The target was a bacterial PTS EIIB type-3 domain-containing protein.

Target sequence: MIHIMLVCNAGMSTSMLMNKMIEAAKLQDVDAEIWAIPDARLNEEWKKADVILLGPQVSYLKSRVETITAGNVPVEAIPMLDYGRMNGPGVLTMALQMKQ

Starting minibinder sequence: MRRRRRFRNRRRRRIIIILKIIYKILEILIKILDTIAEYLYYEDKRRNPGPPPGQLTPGEQIILFLVDLQAELEEMKYLTQQEIDRLAQ

All structures and all effects on binding were computed predictions, and none was measured.

The D34E mutant was flagged for a possible loss of affinity. In the starting design, Asp34 on the binder's first helix lay against the target's Ala10 and hydrogen-bonded to its Ser13. With glutamate there, the complex could not be modelled with confidence. The charge was unchanged, which suggested that the extra methylene put the carboxylate out of register with the serine. The starting design remained the running best.

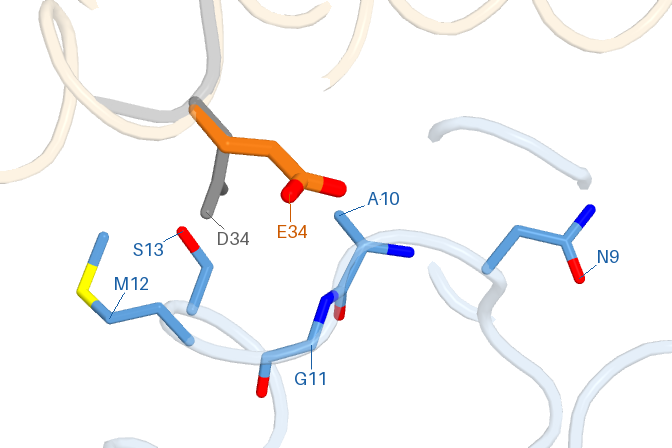
D34E, laid onto the earlier pose near the target's Asn9 to Ser13, with the old side chain gray, the new one orange and target residues blue. The close-ups each come from a single predicted structure, whose polar contacts are dashed; the description keeps to bonds found in a majority of the models.

The K77S mutant was compared with the running best, and its predicted binding was judged worse. Lys77, on the binder's second helix, had only grazed the target's Asn9, yet the serine version had no reliable placement on the target. So slight a contact did not explain the loss. Lysine was retained.

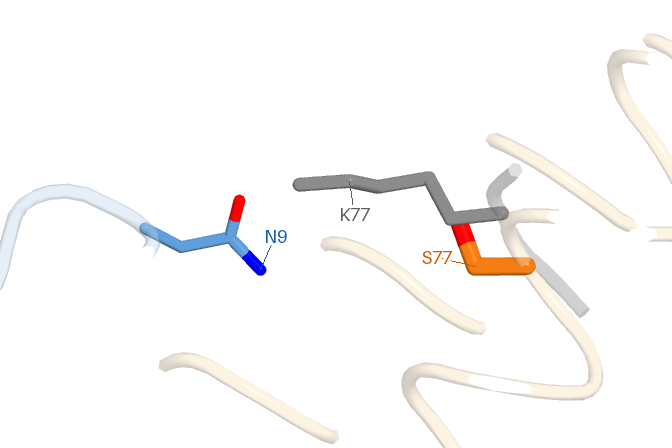
K77S beside the target's Asn9.

Introducing P53M was predicted to leave binding about intact. Pro53, in the loop between the binder's helices, had hydrogen-bonded through its backbone to the target's Arg85. Met53 hardly reached that arginine, but the neighbouring Gly54 picked up a backbone hydrogen bond to it. Because such a bond needs no particular side chain, the loop could apparently supply it from either position. The mutation was not adopted.

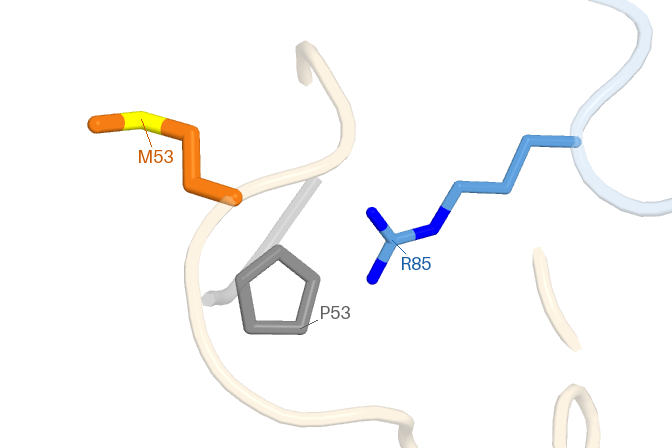
P53M with the target's Arg85.

The Q70S mutant was expected to bind far less avidly than the running best. Gln70, on the second helix, had both rested against the target's Gln57 and hydrogen-bonded to it, and no trustworthy complex emerged with serine. Glutamine carries a donor and an acceptor at the end of a flexible arm, and the much shorter serine probably could not span the same gap. Gln70 stayed.

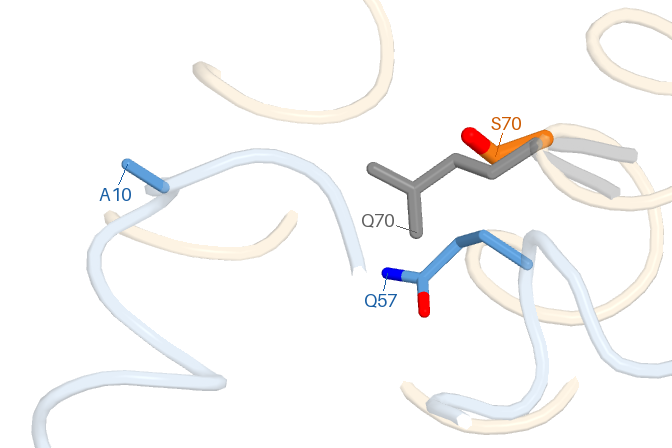
Q70S near the target's Ala10 and Gln57.

P52E likely made the design a looser binder than the running best, going by the prediction. Pro52 in the binder's loop had leaned on the target's Arg85. A glutamate might seem a natural partner for arginine, but the mutant's position on the target was uncertain, so there was no evidence of a new salt bridge. The proline ring may have mattered as a nonpolar surface or as a restraint on the loop, and it was kept.

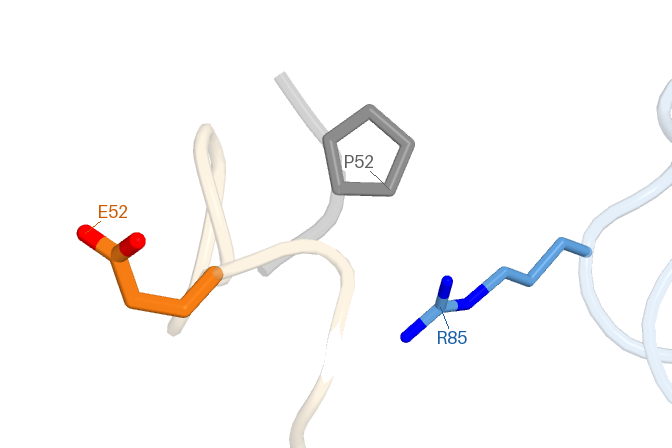
P52E, laid onto the earlier pose beside the target's Arg85.

Following D34N, predicted affinity fell sharply relative to the running best. Asparagine is nearly the size of the aspartate that had touched the target's Ala10 and bonded to Ser13, but it is neutral and swaps an acceptor oxygen for a donor group. No dependable binding mode was found. Taken with D34E, this suggested that the site needed both the short reach and the carboxylate of Asp34, which was left in place.

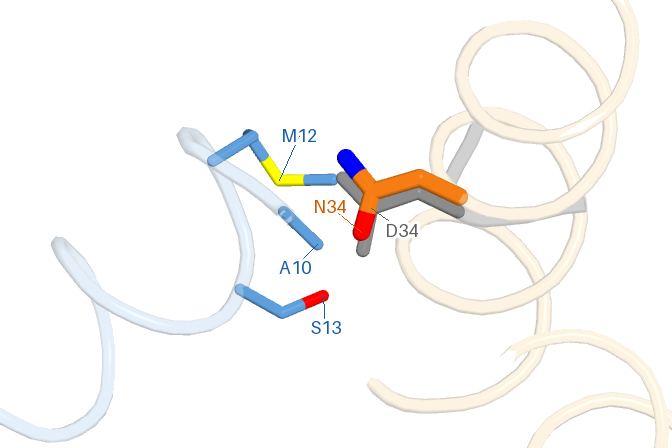
D34N, laid onto the earlier pose near the target's Ala10, Met12 and Ser13.

Q70F drew a flag for a possible large loss of affinity. Phenylalanine could not reproduce the hydrogen bond from the binder's Gln70 to the target's Gln57, and the docking was again unresolved. A small polar residue and a large nonpolar one had now both fared badly, so the position seemed to call for hydrogen bonding at glutamine's length. The running best was unchanged.

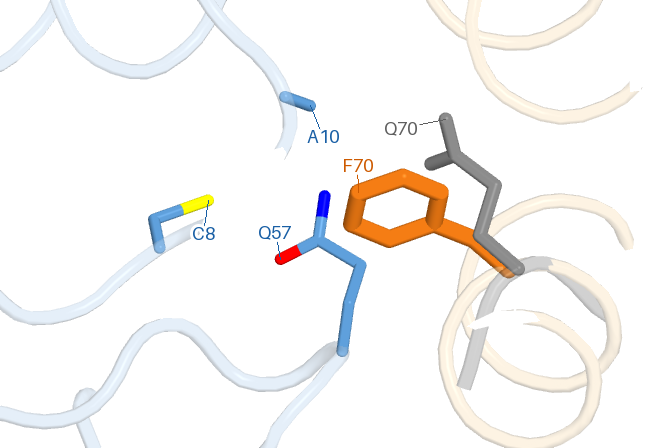
Q70F, laid onto the earlier pose near the target's Cys8, Ala10 and Gln57.

The E60D mutant was set against the running best, and its computed binding came out worse. Glu60, on the binder's second helix, had lain along the target's Arg85 and formed a salt bridge with it. Aspartate preserved the charge but gave no convincing complex. Being one carbon shorter, it plausibly struggled to reach the guanidinium group. Glu60 was retained.

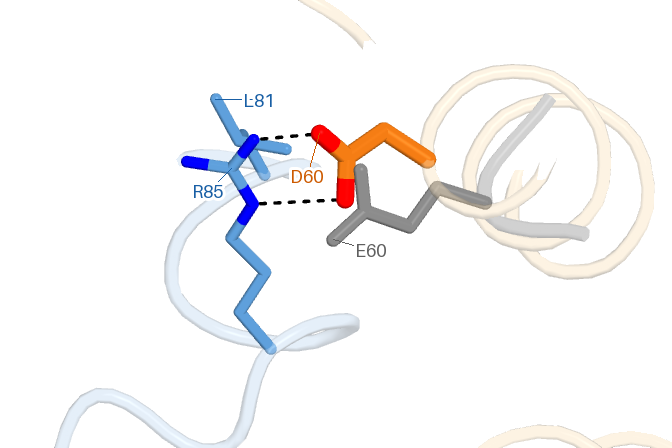
E60D near the target's Leu81 and Arg85.

Introducing V67T left predicted binding much as it was. Val67, on the second helix, sat against the target's Pro56, Gln57, Met80 and Tyr83, and threonine touched the same residues, probably because it shares valine's branched shape. Elsewhere, the binder's Leu64 gained a contact with the target's Leu81, while Tyr41, Pro52 and Pro53 lost theirs with the target's Arg85. With no net benefit, valine stayed.

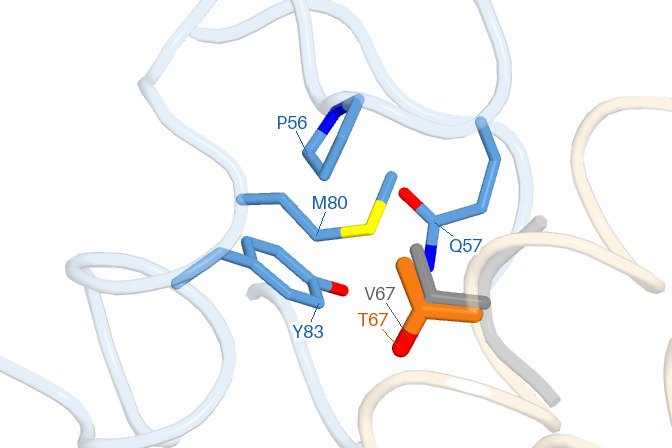
V67T among the target's Pro56, Gln57, Met80 and Tyr83.

The E75M mutant was expected to bind about as avidly as the running best. Glu75 on the second helix and its methionine replacement both rested on the target's Tyr60, suggesting that the ring needed only a side chain to lean on, charged or not. The binder's Tyr78 lost its hydrogen bond to the target's Arg64 at no evident cost. The mutation was set aside.

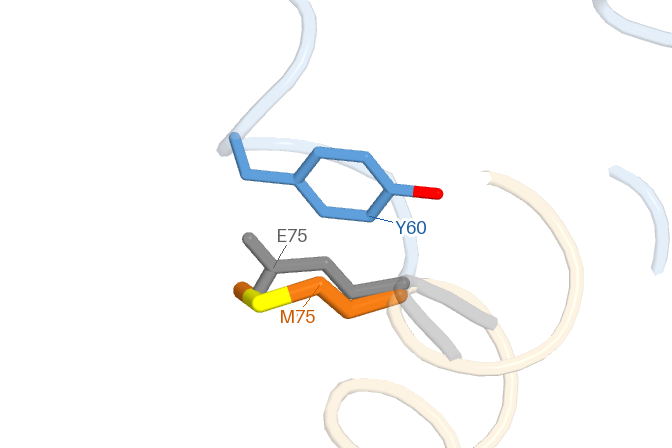
E75M against the target's Tyr60.

E38V likely made the design a far tighter binder than the running best, as modelled. Glu38, on the first helix, had been pressed against the target's Met12 and Met16, nonpolar side chains that offer a carboxylate no charged partner. Valine kept both contacts and added one with Ser13. The gain probably came from covering the methionines with a compact hydrophobic group and avoiding the cost of stripping water from a charge. It came even though the binder's Tyr78 again lost its hydrogen bond to the target's Arg64. This mutant became the running best, and Val38 was carried forward.

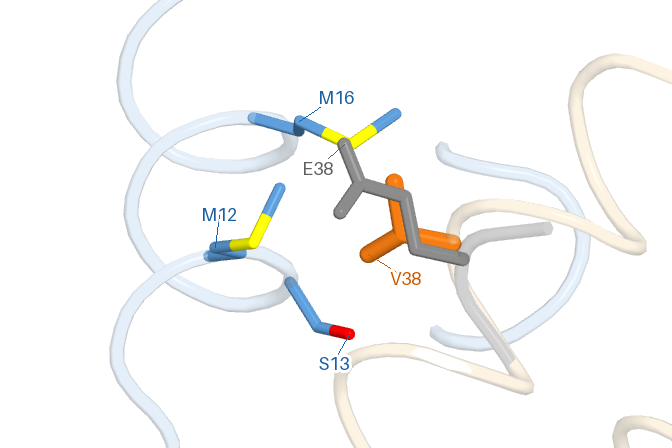
E38V with the target's Met12, Ser13 and Met16.

With L64F, computed affinity decreased relative to the new running best. Leu64, on the second helix, had nestled against the target's Met80 and Leu81. Phenylalanine touched both and reached Gly84 as well, but the backbone hydrogen bond from the binder's Pro53 to the target's Arg85 disappeared. The bulkier ring may have nudged the nearby loop away, so that more local contact did not mean a better fit. Leucine was kept.

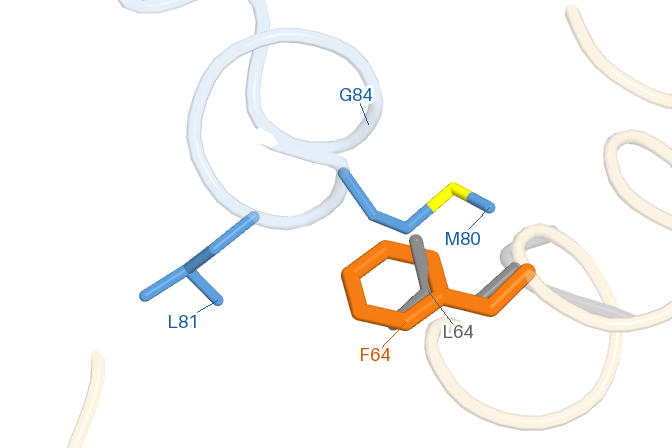
L64F near the target's Met80, Leu81 and Gly84.

Y78R was flagged as possibly making no difference to affinity. Tyr78, on the second helix, had covered the target's Tyr60 and Leu61, whereas arginine touched only Tyr60. The binder's Glu74 also lost its backbone hydrogen bond with Tyr60, and Glu75 lost contact with that residue. That these losses cost so little suggested a forgiving part of the interface. Tyr78 stayed.

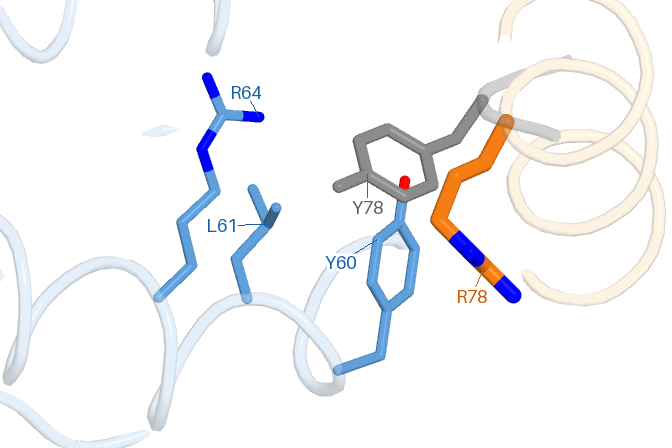
Y78R near the target's Tyr60, Leu61 and Arg64.

The Y41I mutant was weighed against the running best, and its modelled binding was judged worse. Tyr41, on the first helix, had spanned the target's Met16, Arg85 and Met86. Isoleucine held the methionines but let go of Arg85, and the binder's Tyr42 lost touch with Met16. A new hydrogen bond from the binder's Lys45 to the backbone of Arg85 evidently did not compensate. The broad aromatic ring seemed better suited to bridging this surface, and it was retained.

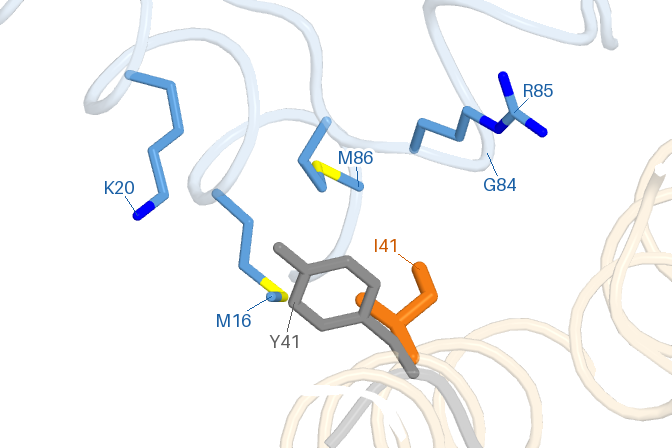
Y41I near the target's Met16, Lys20, Gly84, Arg85 and Met86.

Introducing D68E was expected to leave binding essentially unchanged. In the running best, Asp68 on the second helix only brushed the target's Met80, and glutamate did the same. Lengthening an acid with so little contact apparently neither added nor disturbed much. The mutation was not taken up.

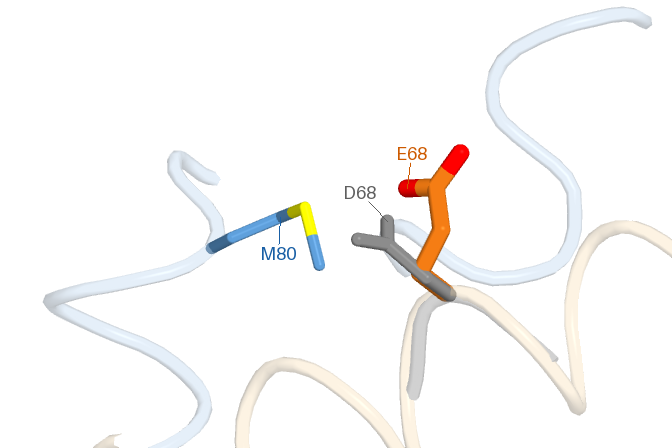
D68E beside the target's Met80.

The A71R mutant was predicted to bind more avidly than the running best. Ala71, on the second helix, had touched the target's Gln57, and arginine lay against the same residue without a new hydrogen bond or salt bridge. The binder's Glu74 gained side-on contact with the target's Tyr60, while Asp34 lost contact with the target's Ala10. The long side chain may have covered Gln57 more fully or steadied the helix, but the contacts did not settle the cause. Arg71 joined Val38 in the running best.

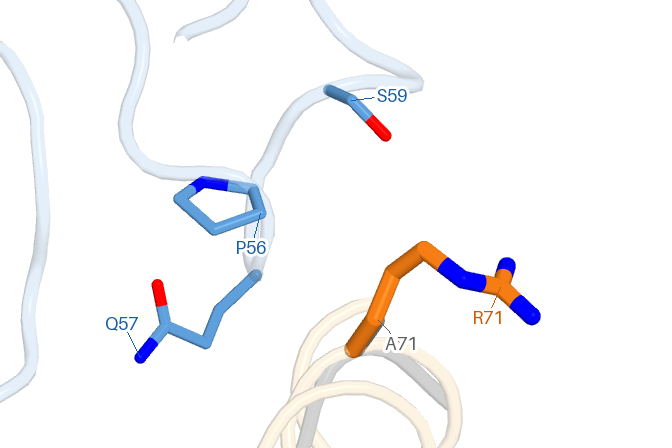
A71R near the target's Pro56, Gln57 and Ser59.

E27Q likely made the design neither tighter nor looser than the running best in the prediction. Neither Glu27 on the first helix nor the glutamine replacing it had any persistent contact with the target, which probably explained why removing the charge mattered so little. Glutamate was kept.

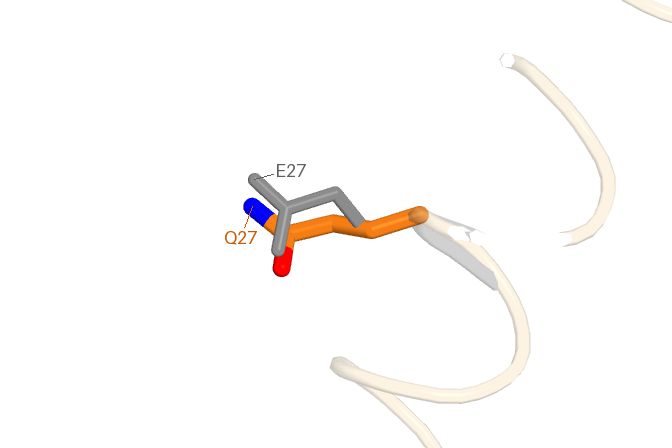
E27Q, with no target residue close enough to be drawn.

The best design overall therefore carried E38V and A71R. Its interface was modelled with confidence, and its predicted binding was far better than that of the starting design.

Final sequence: MRRRRRFRNRRRRRIIIILKIIYKILEILIKILDTIAVYLYYEDKRRNPGPPPGQLTPGEQIILFLVDLQRELEEMKYLTQQEIDRLAQ

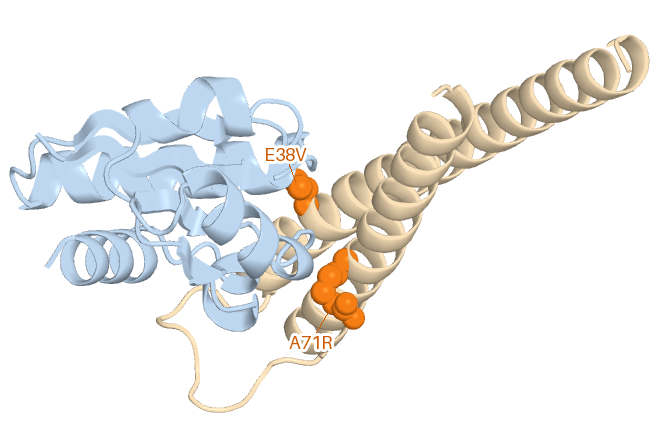
The final complex, with the target pale blue, the binder pale orange and the side chains that differ from the start as orange spheres.

For this target, the predictions favored a first helix that covered the methionine-rich surface with nonpolar side chains. The largest gain came from valine in place of glutamate at binder position 38, against the target's Met12 and Met16, and aromatic Tyr41 extended the cover to Arg85 and Met86. On the second helix, they favored leucine at 64 against the target's Met80 and Leu81, a small branched residue at 67, and arginine over alanine at 71 beside the target's Gln57.

The polar anchors appeared to need the right length as well as the right chemistry: the binder's Asp34 for the target's Ser13 and the backbone of Met12 and Ser13, Gln70 for Gln57, and Glu60 for Arg85. Pro52 and Lys77 were also worth keeping, the latter for unclear reasons. Binder Glu74 hydrogen-bonded with the target's Asn9 and Tyr60 but was never varied, and positions 27, 53, 68, 75 and 78 each tolerated the one substitution tried. The predictions argued against altering the anchors even conservatively, placing an acid against the methionines at 38, trading the ring at 41 for isoleucine, or crowding position 64 with an aromatic side chain.